# Designing a minibinder for a Bacillales PDZ domain-containing protein

The target is a PDZ domain-containing protein from Bacillales.

Target sequence: MNNSKKSVMRQIVVDAPLEKVWDALTKPEHLNRWYTKNAEIDFRIGGRGYMNHGWGATTEGIFTEIDPMKFFILQNVDGDFTTITSLQKVEHGIQVTIEYKASFIGEMELSDIENMLFGTGQFLQNLKSVYETGIDHRANYWKAWIGIIHTTDHAIEGTKVVEVREGSAAAIAGIVENDIVVGIDGVAIWDHASFERAVNEKAPDSTAILTIRRNKEKLQVGCRVEAYPVTY

Starting binder: SEEDRERFEEIIEFLKVLRRRVRAFPFVGNPIILILKFMREAAGLLDEENRERMEELIDEFENKVDNGDEDMQDALDEALEFLESLR

Modelled complex:
């Protein structure tokens, strides 16, 4: 087991004043612009943080450390998961880092780590978009899926199917475990994130033409695109 | 069998972890797929009467997921409570 994998992180640089970025991460009315549908924040050590993303997806925790304009730490109510948010001035803005720490991260499959980190990256990209341009892209970032779990294949440069949801568009299209997706509608796919982005550019109920590698053969498969089960 | 009982217990613990992930993170695609897979595996380990009830709970959960229904969290809780009652 690689114990160095008990923590994962994503970063982005936001070209905005430090105080504004701090407010974006710590104040409910600002969180609602890019991240939450509803938030309740008692921003003090020992205070409660509650974030509701809609449809019952909620995070609740206690702030255990706060260093104004530098970092804060939220520990979830179950005590098994810690989120560290930190800010650092860099040449063209503020580097925002979100780090997750939990013992169970070391036990997660790579596909699940990639899924979690892609999602975090998309929200950070939305933070950047809202505070640099005013545009909230949440509805477009999780618009569509085809019902697979997948992980980057570095040897072929694509994304390898790990699991197919029974009854999904992917299952109906005949996509199977170990298929490696290398293209969608003629656009190259080289990793987990490029696949997620490309699928989310498709309208629900449309058809995507996937280029896959199966048994050293390259195939094209028509696959219906489904609406993602949650709207952010 | 004893092996089935051990797997059943293991599945319940996996589902509890997945429930925490769905509640802690808005990134629900992978957890939903895994929840459905494990719920179906657990149903396969049950006698006919309990299997039929579990399949009803799975259908309710999946229907709510497919309709974007916020009550899918309650359906997940109900399914897990049923499995817990059979430990």
């Amino acid at each position: 087991m690689n114990n160095s994998k008990k923590s994962v992180m994503r970063q982005i640089v936001v070209d905005a004043p430090l105080e504004k970025v701090w407010d974006a991460l710590t104040k409910p009315e600002h969180l609602n612009r890019w991240y939450t549908k509803n938030a309740e924040i008692d921003f003090r050590i020992g205070g409660r943080g509650y974030m509701n993303h809609g449809w019952g997806a909620t995070t609740e925790g206690i702030f255990t450390e706060i260093d104004p304009m530098k970092f804060f730490i939220l520990q979830n109510v179950d005590g098994d998961f810690t989120t560290i948010t930190s800010l650092q001035k860099v040449e063209h803005g503020i580097q925002v880092t979100i780090e997750y720490k939990a013992s169970f991260i070391g036990e997660m499959e790579l596909s699940d780590i990639e899924n979690m980190l892609f999602g975090t990256g998309q929200f950070l990209q939305n933070l950047k978009s809202v505070y640099e341009t005013g545009i909230d892209h949440r509805a477009n970032y999780w618009k569509a899926w085809i019902g697979i779990i997948h992980t980057t294949d570095h040897a072929i440069e694509g994304t390898k199917v790990v699991e197919v949801r029974e009854g999904s568009a992917a299952a109906i299209a005949g996509i199977v475990e170990n298929d490696i997706v290398v293209g969608i509608d003629g656009v190259a796919i080289w990793d987990h994130a490029s696949f997620e982005r490309a699928v989310n550019e498709k309208a629900p109920d449309s058809t995507a033409i996937l280029t896959i590698r199966r048994n050293k053969e390259k195939l094209q498969v028509g696959c219906r695109v489904e609406a993602y089960p949650v709207t952010y | 069998s004893e092996e089935d009982r051990e797997r059943f217990e293991e599945i319940i613990e996996f589902l509890k972890v997945l429930r925490r992930r769905v509640r802690a993170f808005p990134f629900v695609g992978n957890p939903i797929i895994l929840i459905l897979k494990f719920m179906r595996e657990a149903a396969g380990l049950l006698d006919e009467e309990n299997r039929e009830r579990m399949e009803e709970l799975i259908d309710e959960f999946e229907n709510k997921v497919d309709n974007g229904d916020e009550d899918m969290q309650d359906a997940l809780d109900e399914a897990l409570e049923f499995l817990e009652s059979l430990r």

All structures and binding effects here are computed predictions, not measurements.

## Trial 1

How does K37R affect the starting binder, the first baseline?

Result: Predicted affinity is lower. Arginine keeps the salt bridge to target E163, but nearby binder R40 stops packing against target E166. The larger group may disturb its neighbour.

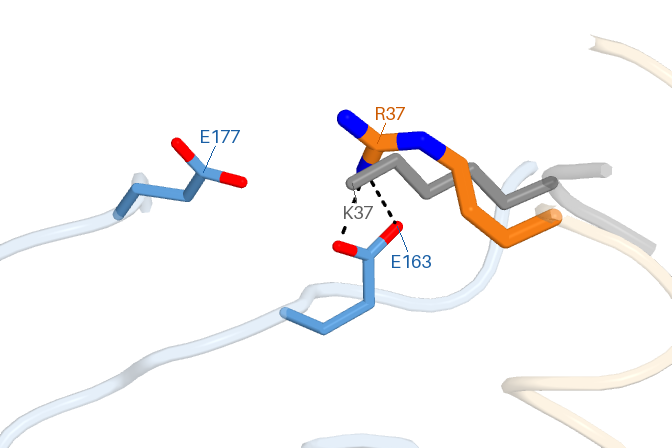
K37R beside target E163 and E177, with the old side chain gray, the new one orange and target residues blue. Throughout, dashed lines are the polar contacts of just the one model drawn; some don't hold up in repeat predictions, and the text doesn't count them.

## Trial 2

What does F25I do in the binder's loop?

Result: It is predicted to bind far worse. Isoleucine retains target F81 and M116 but loses Y100, while binder F27 loses target W142. Branching close to the backbone may suit this loop poorly.

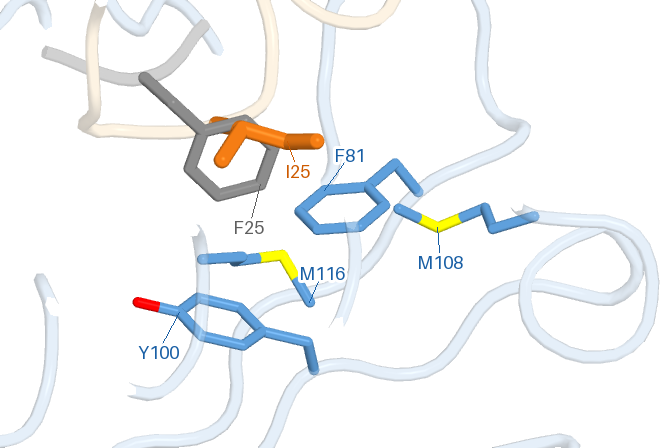
F25I with target F81, Y100 and M116.

## Trial 3

What follows from N30F in helix 2?

Result: The substitution is predicted to be neutral and is not kept. Phenylalanine trades a hydrogen bond to the target S111 backbone for added packing against M108, S111 and D112, changes that may cancel out.

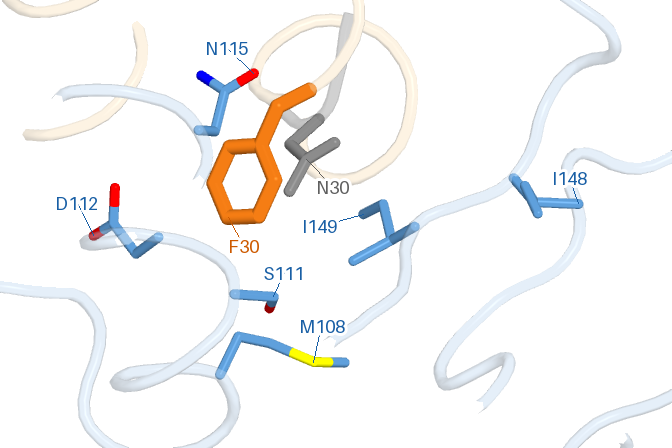
N30F with target M108, S111, D112 and N115.

## Trial 4

How does V17F/F25M/V28P/M72W fare?

Result: Predicted affinity is far lower. In the baseline, binder F25 meets target F81, Y100 and M116, while binder V28 and M72 touch target W55. The variant cannot be placed reliably, so contacts do not reveal the cause.

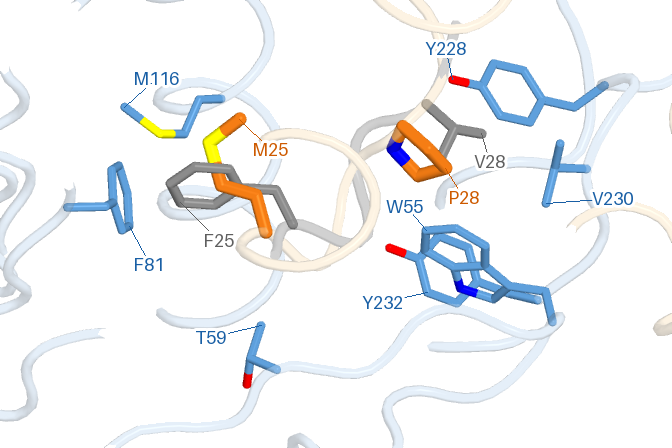
F25M/V28P with target W55, F81 and M116.

## Trial 5

What is the effect of K16E/V17F/V28P/P31N?

Result: The set is expected to help and becomes the baseline. Binder F17 gains packing on target I105, and position 28 moves from target W55 to V230. Binder E16 and N31 make no lasting contact. Covering the hydrophobic I105 may contribute, but no substitution is isolated.

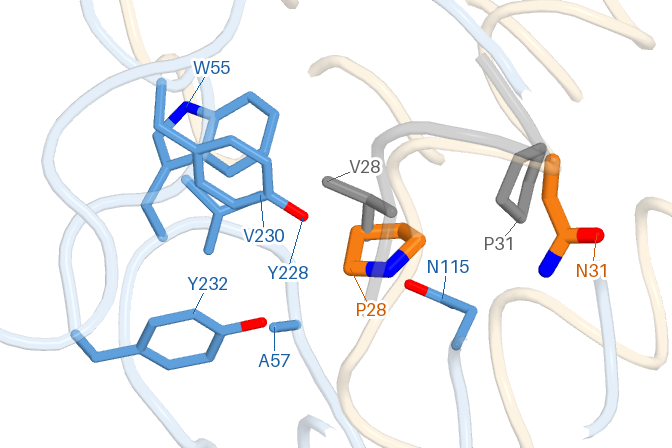
V28P/P31N with target W55, N115 and V230.

## Trial 6

What happens with E10Q/F27A/L36F/E70Q?

Result: This variant is predicted to bind far worse, with no dependable binding geometry. Binder F27 had rested against target G119, T120, F123 and W142. Alanine probably leaves that space unfilled, although substitutions beside target R165 and W55 could also matter.

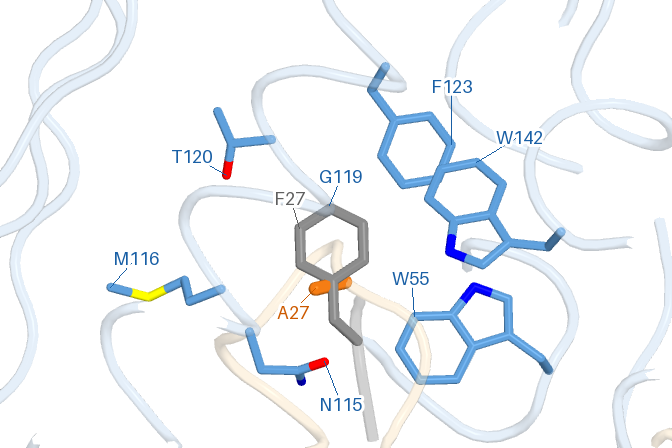
F27A with target G119, T120, F123 and W142.

## Trial 7

How does I33F in helix 2 compare with the baseline?

Result: It is expected to hurt. The ring reaches target V164 but gives up W145, G147 and I148, and binder R40 loses its salt bridge to target E166. Isoleucine's more compact shape seems to fit this patch better.

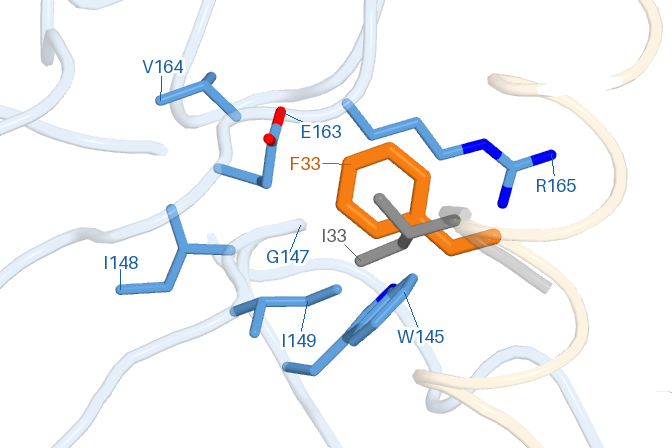
I33F with target W145, G147, I148 and V164.

## Trial 8

What does R20Y/F27K/I33Y/K64R do?

Result: The combination is predicted to be strongly deleterious, and its position on the target is uncertain. R20Y removes the charge paired with target D80, F27K puts a charge where a ring met target F123, and I33Y enlarges a well-surrounded side chain. Any could contribute.

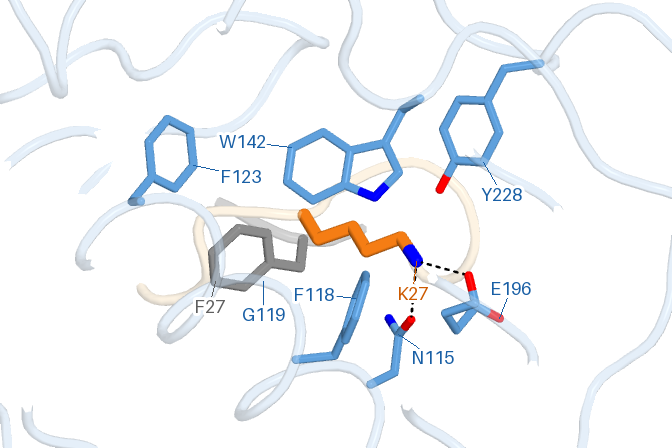
F27K with target G119, F123 and W142.

## Trial 9

Where does F25S/L34I/E70M leave the design?

Result: Predicted affinity is much lower, with no convincing complex. Small, polar serine probably cannot replace binder F25 against target F81 and M116. Binder L34 had touched target M108 and I149, and binder E70 target W55, so the cause may be shared.

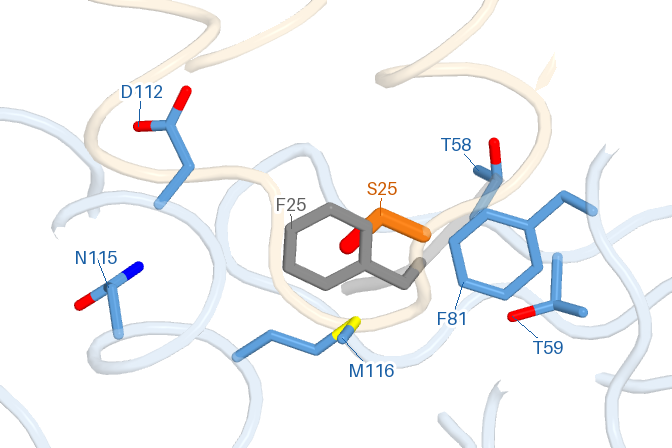
F25S with target F81 and M116.

## Trial 10

What comes of E10W/N30S/I33T/N67E?

Result: It is expected to hurt greatly, and no reliable arrangement emerges. Binder N30 and I33 both lay against target I149, and smaller polar replacements may cover it poorly. Positions 10 and 67 had no consistent contact, but cannot be ruled out.

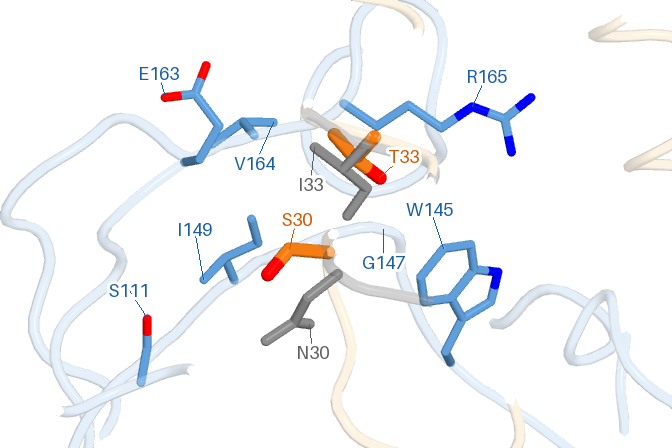
N30S/I33T, overlaid on the baseline's pose, with target S111, W145 and I149.

## Trial 11

What does M72W in helix 4 do alone?

Result: Predicted affinity is higher, making this the baseline. Methionine only packed against target W55; tryptophan also covers G56 and hydrogen-bonds to the W55 backbone. Its broad ring and NH donor plausibly suit this target loop. Nearby, binder E70 gains a salt bridge to target K37.

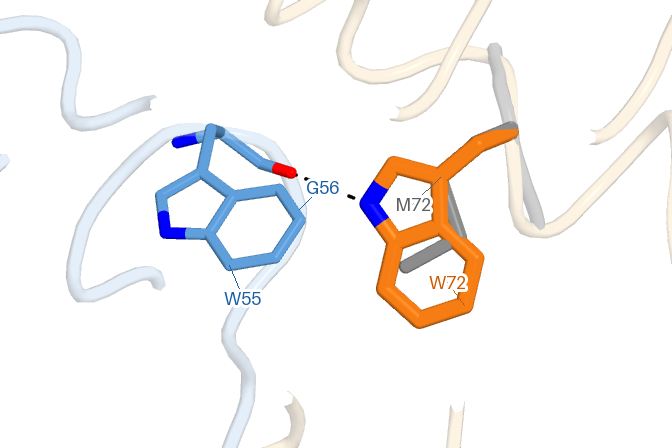
M72W with target W55 and G56.

## Trial 12

How does the design respond to R20M/L34M/E62I/D66S?

Result: It is predicted to bind much worse, without a trustworthy placement. The set removes the charges linking binder R20 to target D80, and binder E62 and D66 to target R165. Losing these salt bridges is a likely cause, though L34M may contribute.

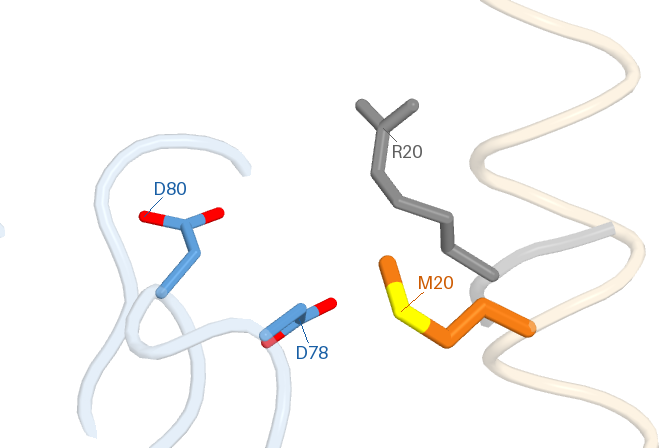
R20M with target D78 and D80.

## Trial 13

What changes with G29V/L36T/V65L?

Result: Predicted affinity is about the same, so the baseline stays. Binder V29 packs against target W145, Y228 and P229, T36 drops a marginal contact with target R165, and L65 retains target W55. Losses elsewhere, including binder N30 against target N115, may offset the gain.

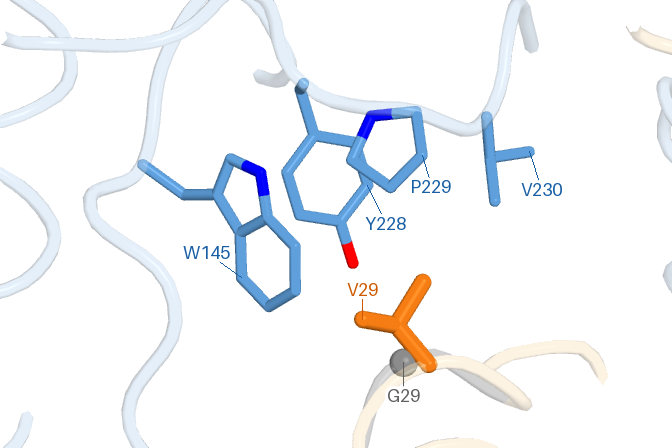
G29V with target W145, Y228 and P229.

## Trial 14

What is the outcome of F17V/R20Q/I32R/L34V?

Result: The set is predicted to be highly deleterious, leaving the binding geometry unresolved. Glutamine cannot keep the salt bridge to target D80, arginine replaces a hydrophobic partner of target W55, and the valines offer less reach toward target I105, M108 and I149. Their separate effects are unknown.

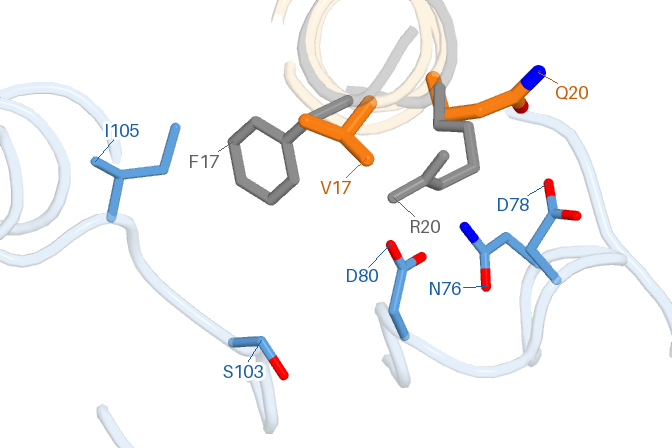
F17V/R20Q, overlaid on the baseline's pose, with target D78, D80 and I105.

## Trial 15

What happens when F17V/P28V/W72M restores three starting residues?

Result: The change is predicted to be neutral and is not adopted. Binder V17 still touches target I105, while binder V28 and M72 touch target W55. A new backbone hydrogen bond from V28 to target Y228 may compensate for the one lost with W72.

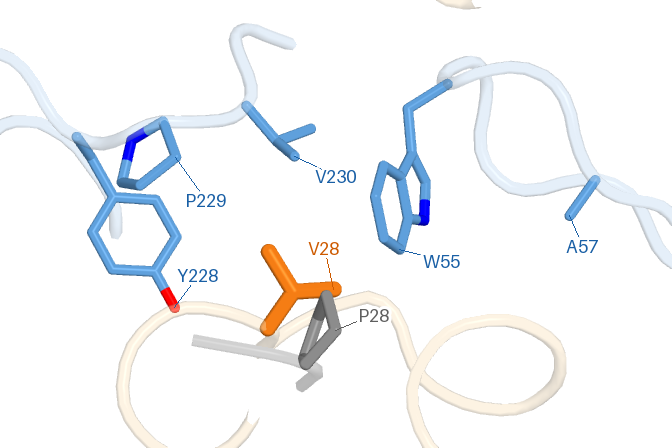
P28V with target W55, Y228 and V230.

## Trial 16

How does F14L/F25M/E55R perform?

Result: It is predicted to bind better and becomes the baseline. Binder L14 keeps target I105 and adds M1, while binder F17 and L18 gain target F104 and I105, respectively. Binder R55 has no persistent contact. Broader helix 1 packing may explain the gain, though no substitution is isolated.

Binder M25 holds target F81 and M116 but loses Y100, as isoleucine did, suggesting that shape mattered more than Y100 in trial 2. All the substitutions from trial 4 are now present, so their effect appears to depend on context.

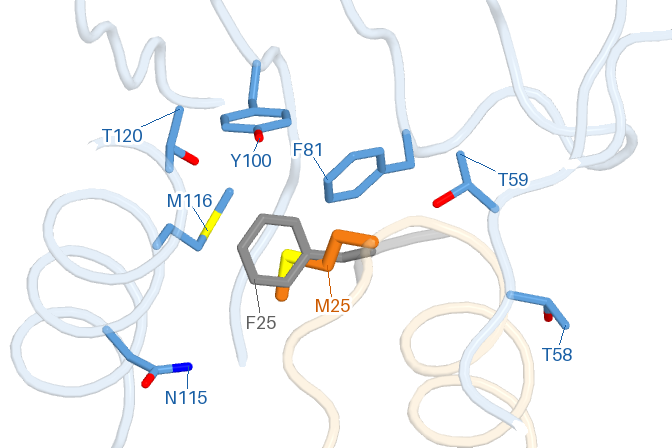
F25M with target F81, Y100 and M116.

## Trial 17

What does L34E/L36F/R40E do to helix 2's interface?

Result: Predicted affinity is far lower. Binder E34 loses target I149 and sits near the negative D112. Position 36 loses target R165, and position 40 its salt bridge to target E166. Acidic side chains probably suit these already acidic surroundings poorly.

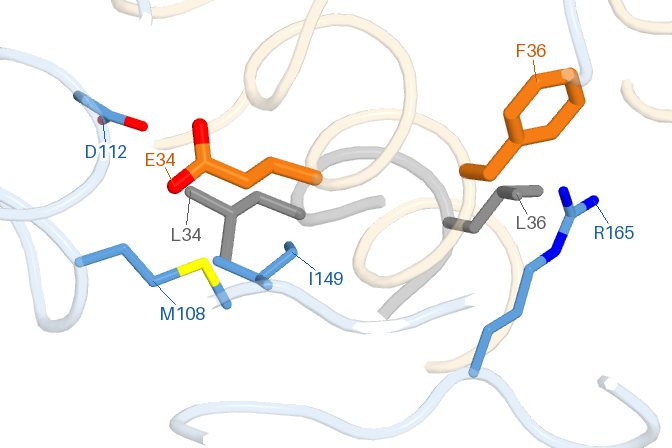
L34E/L36F with target M108, D112, I149 and R165.

## What the target wants

The best design comes from trial 16 and is predicted to bind far better than the start. It carries F14L/K16E/V17F/F25M/V28P/P31N/E55R/M72W.

Final binder: SEEDRERFEEIIELLEFLRRRVRAMPFPGNNIILILKFMREAAGLLDEENRERMRELIDEFENKVDNGDEDWQDALDEALEFLESLR

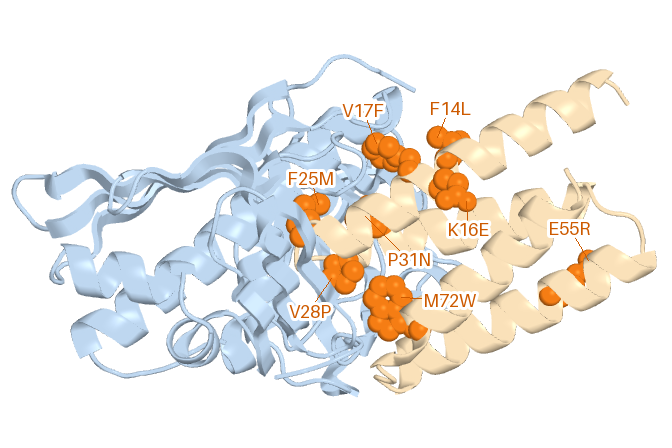
The final complex, with the target pale blue, the binder pale orange and side chains that differ from the start as orange spheres.

The predictions favor a hydrophobic centre: phenylalanine or methionine at binder position 25 against target F81 and M116, a ring at 27 against target G119 and F123, and aliphatic I33 and L34 around target I149. On the flanks, they favor nonpolar residues at binder 14, 17 and 18 over target I105, and tryptophan at 72 beside target W55 and G56, although methionine serves there in some combinations.

They also favor keeping complementary charges: binder R20, K37 and R40 opposite target D80, E163 and E166, respectively, and binder E62 and D66 opposite target R165.

The clearest substitutions to avoid are F25I, I33F and K37R, each predicted to hurt alone. Evidence from combined substitutions also argues against small or polar residues in the hydrophobic centre, removing salt bridges, and placing acids near target D112 or E166.